The starting design is a nanobody that sits against YcgE, an HTH-type transcriptional repressor from Yersiniaceae. All structures and outcomes here are computed, so statements about binding describe the quality of a modelled interface and have not been tested by experiment.

Target: MATYSISEVAQLCGINPVTLRAWQRRYGLLKPQRTEGGHRQFNDDDIVRIRSILRWIERGVPVSQIKPLLDGGTVPDESTNWVTLQQQLLALIQTPAPHKLRSRIFELGREYPPQAFIDYVLRPLRSQLKHDHQLLHMLSSLLDGVIIEYATFCMLGARKKPGENVLLLGWGNTDPTELWMAAIVLAKNNMHIDILPGSLASPQLAMFKAERYFICTDGVLNTAKRRQLAAWDDAGLNITFIDNHSLLTHTAEHRHE

Starting nanobody: QVQLVESGGGLVQAGGSLRLSCAASGYTDSINNVGWFRQAPGKEREGVAAMLILFEFPLYADSVKGRFTISRDKGKNTVYLQMDSLKPEDTATYYCAATSETRGGRTEQHWGQGTQVTVSS

The predicted pose of the binder on its target:
């Protein structure tokens, strides 16, 4: 029977070892065996169980409610409680309680895979608060400040380990906090990130000599951007686009003139 | 396209009450919040109340807390501003504004035409 270390499981399942430890310690979702040295050993049944947990999270089930599902129990109607987590954060934002908000965001960042935390908690809450209205702008700004703080915490942590050097930037009219949220994901995947959070119309990527380039785009493709993309491809830059709109650039092959 | 129509403005004596309505039509499923603004002659437009639609969560400017109440009727796609204990300082054109989010995550702001509120001393 094959066995896996926590690092091997993290790679196979696409999740951070910190998350796996939290699932075991806080929620009792996993019961891996231990070596004589005390290290966790996962078998194939553990891998299947981990993938089942990930599928439930993707369906909108908070991690605190998954254990009964895995043990053959019936799912309560609260299986779509992402809104409850958003409401808890909103309560801390509007009080305002910056210290408690920080602590709660850091706690949730340990309990959930980074992409799920961003997609089901942070981004939807940010959407509700986006407004030029003075009352909402202050609340949105507080939330963004704490998100940036958590992102920098993750980025600094990643630099304490070996990792790939990457550049993260916005191309066009981009939301800077989306870049900081992407940085959380990349840092949890052992990348050493340099971030250019400002909106850039014509970034000169080659001067940075990064191993990889992660680009957030504004979802607009024009002739100037097509030329820049071709130049980057010709230079052999290792580019990955974030926020899916960049895929339309490569798959459509249509001119928007 | 989202359209907003305000109603309920008028003339009222100090200490009186008015109820403003903001009826939304068009593609209203994408609306994240609705806010009330006011602008008095010679002054900048200011936000007075807002409602986060998903959470039905109200927010108020300090100048109107305890006197104004924002509420929503889901069935009519209408947001209300109940204004009690009105003061001459509340005299202004009141505007409804909504924020929506498009598929690309882009934010759009929609404004009504405004309704006049005049509070006589």
């Amino acid at each position: 029977m094959a066995t896996y270390s926590i690092s091997e499981v993290a790679q196979l399942c696409g999740i951070n070892p910190v998350t796996l430890r939290a699932w075991q310690r806080r929620y009792g979702l996993l019961k891996p065996q231990r070596t004589e040295g005390g290290h966790r050993q996962f078998n194939d049944d553990d891998i299947v169980r981990i993938r089942s947990i990930l599928r439930w999270i993707e369906r909108g089930v908070p991690v605190s409610q998954i254990k009964p599902l895995l043990d053959g129990g019936t799912v309560p109607d609260e299986s779509t409680n992402w809104v409850t987590l958003q409401q808890q954060l909103l309560a801390l934002i509007q009080t305002p309680a910056p210290h408690k908000l920080r602590s709660r965001i850091f706690e949730l960042g340990r309990e959930y895979p980074p992409q799920a935390f961003i997609d089901y908690v942070l981004r939807p809450l940010r959407s509700q608060l986006k407004h030029d209205h003075q009352l909402l702008h202050m609340l949105s700004s507080l939330l963004d400040g704490v998100i940036i703080e958590y992102a920098t915490f993750c980025m600094l942590g990643a630099r304490k380990k070996p990792g790939e050097n990457v550049l993260l930037l916005g191309w066009g009219n981009t939301d800077p906090t989306e870049l900081w949220m992407a940085a959380i994901v990349l840092a949890k995947n052992n990348m050493h990130i340099d971030i250019l959070p400002g909106s850039l119309a014509s970034p000169q990527l080659a001067m940075f000599k990064a191993e990889r380039y992660f680009i957030c785009t504004d979802g607009v493709l024009n002739t100037a951007k097509r030329r820049q993309l071709a130049a980057w491809d010709d230079a052999g830059l290792n580019i990955t686009f974030i926020d899916n709109h960049s895929l339309l650039t490569h798959t459509a092959e249509h001119r928007h003139e | 396209q989202v359209q907003l129509v305000e109603s309920g403005g008028g003339l009222v004596q100090a200490g009186g009450s008015l109820r403003l309505s903001c009826a939304a039509s068009g593609y209203t499923d994408s609306i994240n919040n609705v806010g009330w603004f006011r602008q008095a002659p010679g002054k900048e437009r200011e936000g007075v109340a807002a409602m986060l639609i998903l959470f039905e969560f109200p927010l108020y400017a300090d100048s109107v807390k305890g006197r104004f109440t924002i509420s929503r009727d889901k069935g009519k796609n209408t947001v209300y501003l109940q204004m009690d204990s009105l003061k001459p300082e509340d005299t202004a054109t009141y505007y409804c504004a909504a924020t929506s989010e498009t598929r690309g995550g882009r934010t759009e702001q929609h404004w009504g035409q405004g309704t006049q509120v005049t509070v006589s001393s």

Numbering runs sequentially along each chain, with no antibody scheme. In CDR2, L52, F55, F57 and L59 cover a leucine-rich helical surface that includes target L90, L129, L136 and L139. In CDR1, N32 and N33 hydrogen-bond along target S127 to H131. Framework F37 rests on the target loop carrying H131 and H133, while T99 and E101 of CDR3 bond to target H131 and S127, respectively.

The first variant, N32R/N33S/L54K, is predicted to be harmless but brings no gain. Both CDR1 positions give up their hydrogen bonds, while the lysine forms one with target Q86, which may offset the loss. The starting design remains the baseline.

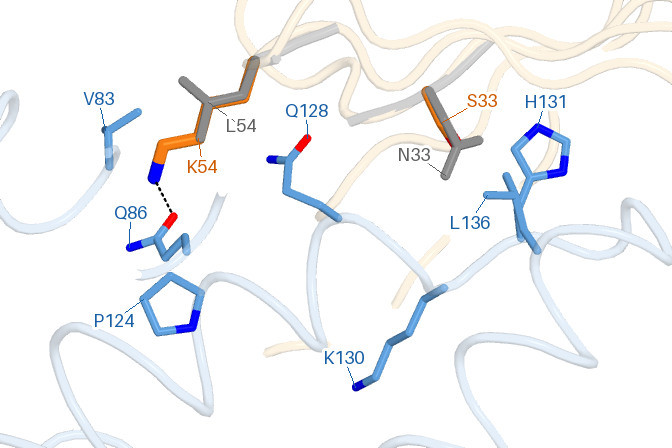
N33S and L54K are shown with old side chains in gray, new ones in orange, and target residues including Q86, Q128 and H131 in blue. These views use one predicted model apiece and draw its polar contacts as dashes; the text follows the consensus of the predictions, so the two can differ.

With N32R/I53L, computed binding stays about level. The arginine lies against target S127 and Q128 as the asparagine does, but bonds only to S127. Binder residue 53 just grazes target Q128 with either side chain.

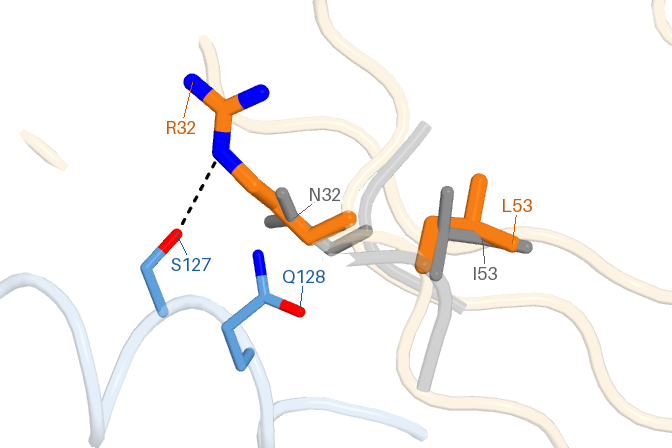
N32R and I53L beside target S127 and Q128.

N32R/L54K ranks about the same as the baseline. Both positions lose hydrogen bonds to target Q128 while staying in contact with it, and the lysine reaches target Q86, apparently an even trade.

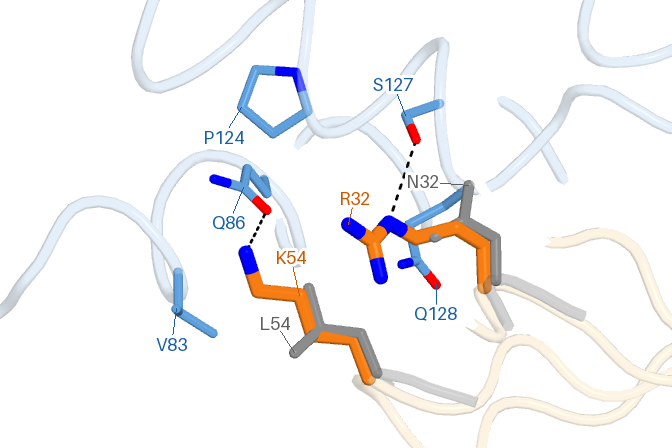
L54K and N32R with target Q86, S127 and Q128.

N33S/L59Y is predicted to be harmful. The pair removes an asparagine bonded to target Q128, K130 and H131, and a leucine nestled among target L135, L136 and L139. The variant cannot be placed reliably, so its new contacts are unknown.

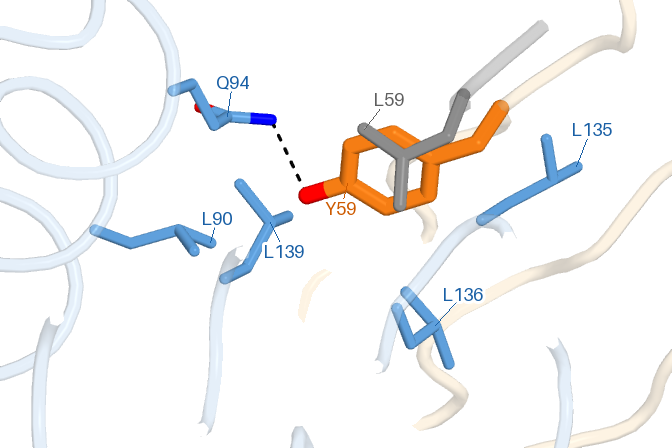
L59Y near target Q94, L135, L136 and L139.

G35Y/G104Y produces a large predicted loss. In the baseline, G35 lies at the edge of target H133 and G104 has no consistent partner. No dependable complex emerges; bulky rings replacing glycines could crowd the interface or distort the nanobody.

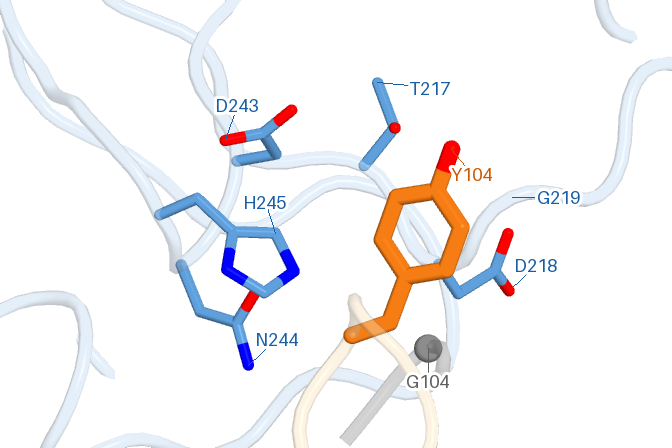
G104Y near target D218, G219, D243 and N244.

For L52Y/T99H, predicted affinity decreases sharply. L52 normally fits among target L90, L129 and L136, and T99 bonds to target H131. Either larger replacement may overfill its site, though the modelled position is too uncertain to show this.

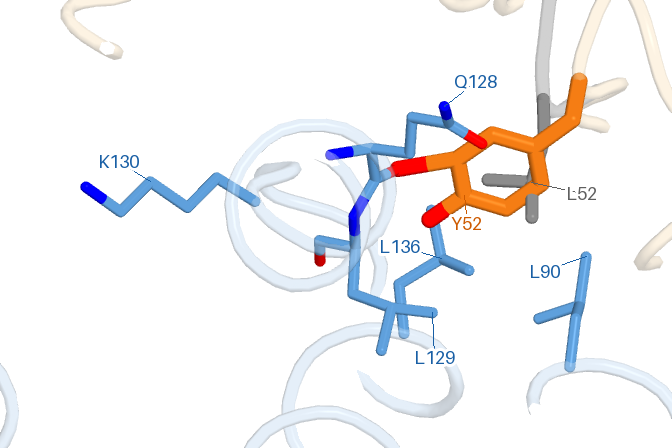
L52Y with target L90, L129 and L136.

L59Y alone ranks worse than the baseline. The leucine's packing against target L135, L136 and L139 gives way to an ill-defined binding mode. In this background, tyrosine is thus enough to cause a predicted loss without N33S.

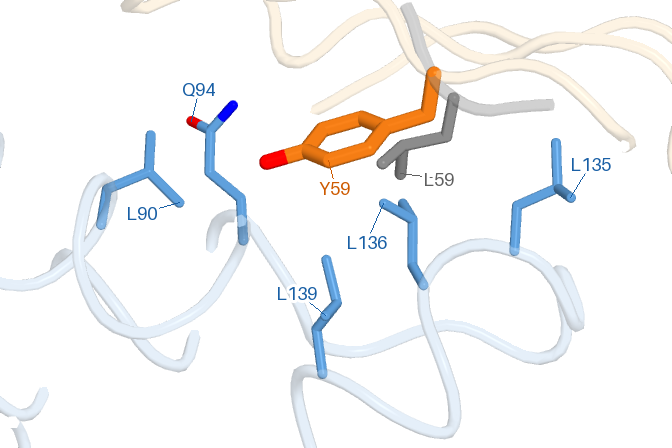
L59Y beside target L135, L136 and L139.

Computed binding goes far down with N32Y/F57V/Q109L. The original residues bond to target S127 and Q128, cover target L90 and Q94, and touch target D132, respectively. Losing the F57 ring is one plausible cause, but with three substitutions and no trustworthy placement, none can be singled out.

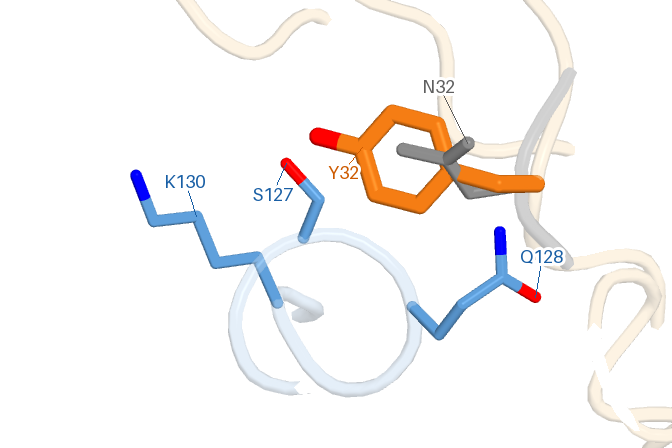
N32Y near target S127, Q128 and K130, with the variant superimposed on the baseline's pose.

G105N is predicted to be harmless, without improving on the baseline. Like the glycine, the asparagine only skims target K130, and it also brushes target N244. Such marginal contact may explain the tolerance.

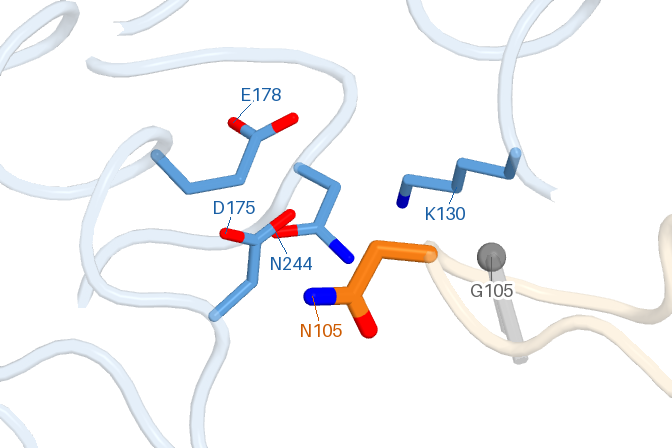
G105N near target K130 and N244.

I53L/L54K is predicted to be helpful and becomes the baseline. Position 54 trades a backbone bond to target Q128 for a bond to Q86, and its long side chain lies along target V83 and Q128. L53 remains peripheral. Lysine's hydrocarbon stem and polar tip seem suited to this mixed surface, but neither substitution helped alongside N32R, so the credit belongs to the pair.

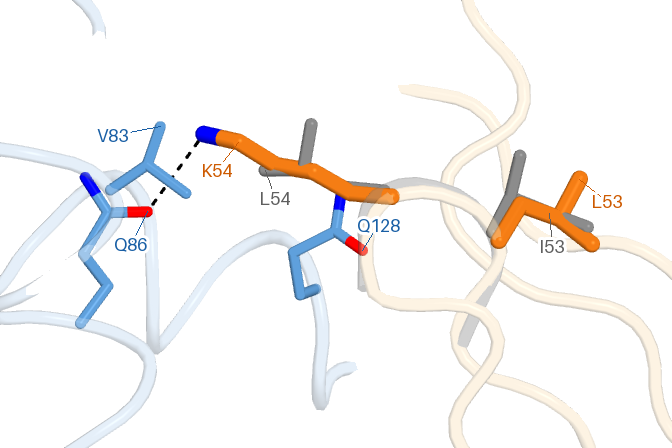
I53L and L54K with target V83, Q86 and Q128.

V34L ranks far worse than this baseline. The valine has only glancing contact with target H131, and the leucine has no steady contact at all. Elsewhere, binder A49 loses its backbone bond to target H133, and binder A50 and F37 leave target L136 and D132, respectively. The extra bulk may shift the strands that present these residues.

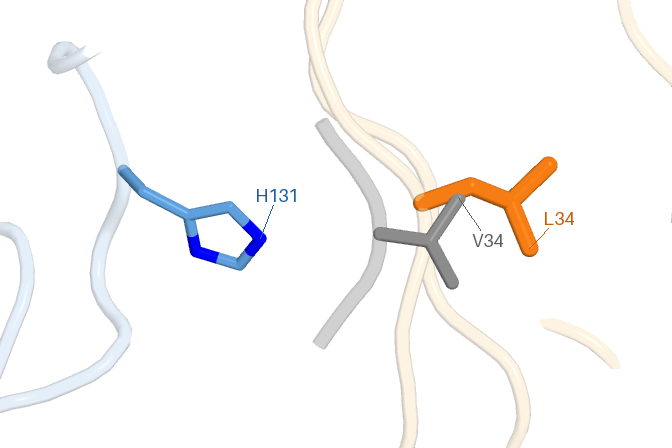
V34L beside target H131.

N32Q/E101I leaves predicted affinity essentially unchanged and is not kept. Glutamine preserves the bond to target Q128, but both positions now touch target S127 without bonding to it. Binder Q109 meanwhile switches its hydrogen bonding from target H131 to D132. The bonds to S127 appear dispensable.

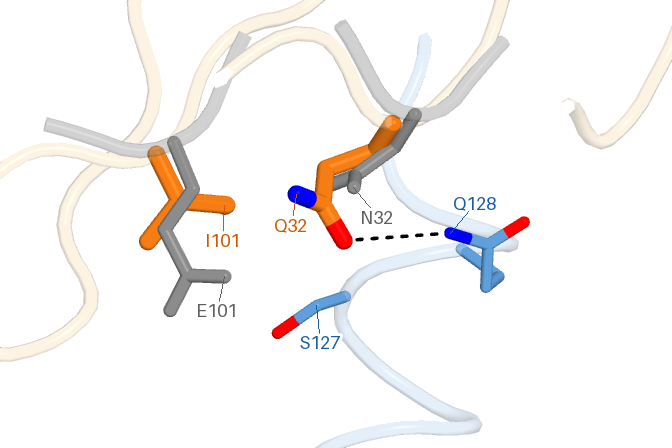
N32Q and E101I with target S127 and Q128.

With T99S, computed binding goes up, and the substitution is carried forward. Serine keeps the bond that threonine makes to the target K130 backbone in the current baseline, and adds packing against target H131. Dropping a methyl group probably lets it sit closer to this loop.

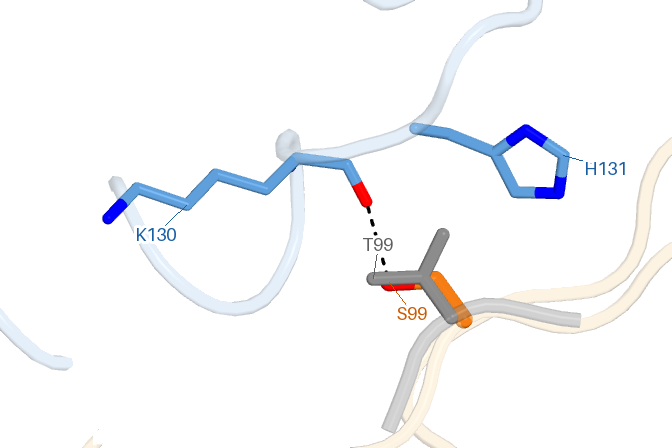
T99S beside target K130 and H131.

N33S/L59Y, now applied on top of I53L/L54K/T99S, gives a predicted gain and joins the baseline. Serine retains only the bond to the target Q128 backbone, while the binder's G35 backbone gains one to target H131. Tyrosine stays against target L136 and L139 and adds a hydrogen bond to target Q94. The same pair was predicted to harm the starting design, which suggests that the intervening substitutions change how it is accommodated.

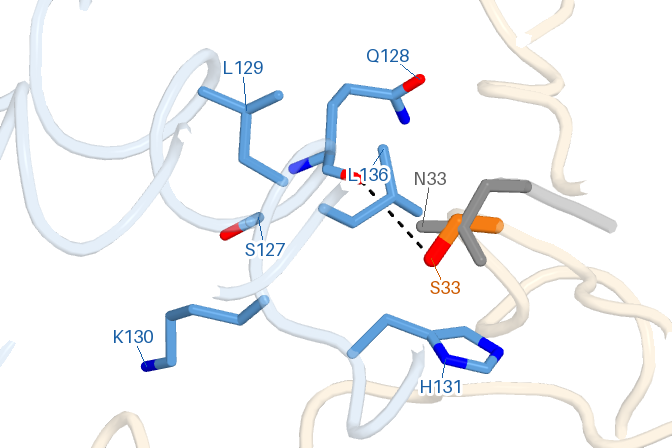
N33S with target Q128, K130, H131 and L136.

K54I/R106L is predicted to be very harmful. Isoleucine cannot make the lysine's bond to target Q86. Position 106 loses its bond to the target D218 backbone and instead lies against target N173, T174 and D175. Both substitutions put hydrocarbon beside polar groups and remove a positive charge, so either could be responsible.

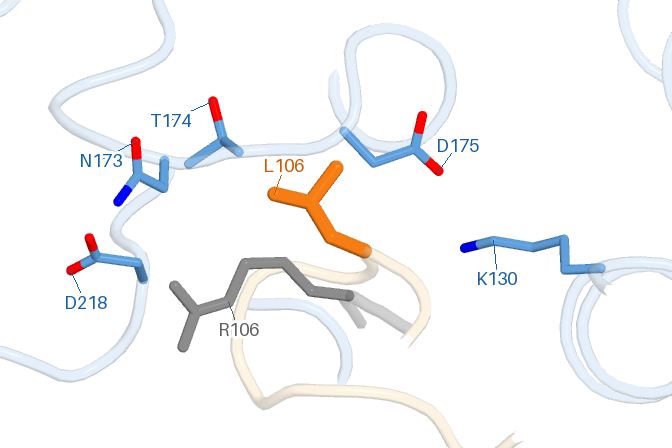
R106L near target N173, T174, D175 and D218.

Predicted affinity increases with N32R/P58A/T102I, and all three are kept. The arginine rests on target S127 and Q128 without the asparagine's hydrogen bonds, and binder positions 58 and 102 have no lasting target contact before or after. The binder's W36 backbone gains a bond to target H133, but the contacts of the substituted residues do not explain the improvement.

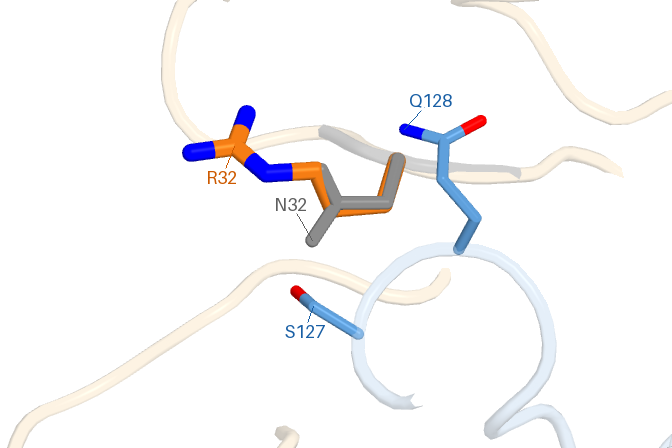
N32R beside target S127 and Q128.

The best design overall carries N32R/N33S/I53L/L54K/P58A/L59Y/T99S/T102I. It ranks far better than the start, and its interface is predicted with confidence.

Final nanobody: QVQLVESGGGLVQAGGSLRLSCAASGYTDSIRSVGWFRQAPGKEREGVAAMLLKFEFAYYADSVKGRFTISRDKGKNTVYLQMDSLKPEDTATYYCAASSEIRGGRTEQHWGQGTQVTVSS

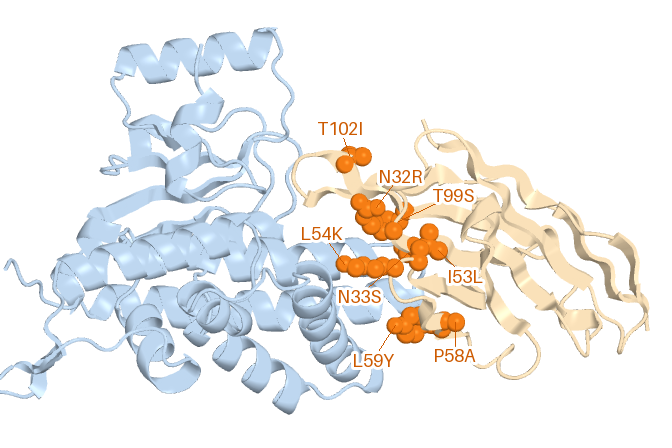
The final complex, with the target in pale blue, the binder in pale orange, and side chains that differ from the start as orange spheres.

The predictions favor a binder that covers the target's leucine-rich surface with hydrophobic side chains, here L52, F55 and F57, and reaches the neighboring glutamines with polar tips. K54 bonds to target Q86, and Y59 to target Q94, although the tyrosine is favored only together with S33 in the later background. Along target K130 to Q134, much of the hydrogen bonding comes from the binder's backbone, supported by small side chains at 33 and 99 and by the packing of F37. Binder position 32 accepts asparagine, glutamine or arginine.

The predictions disfavor leucine at binder position 34. On the less specific evidence of combined substitutions, they also argue against added bulk at 35, 52, 99 and 104, against shrinking F57, and against replacing K54 and R106 with hydrophobic residues.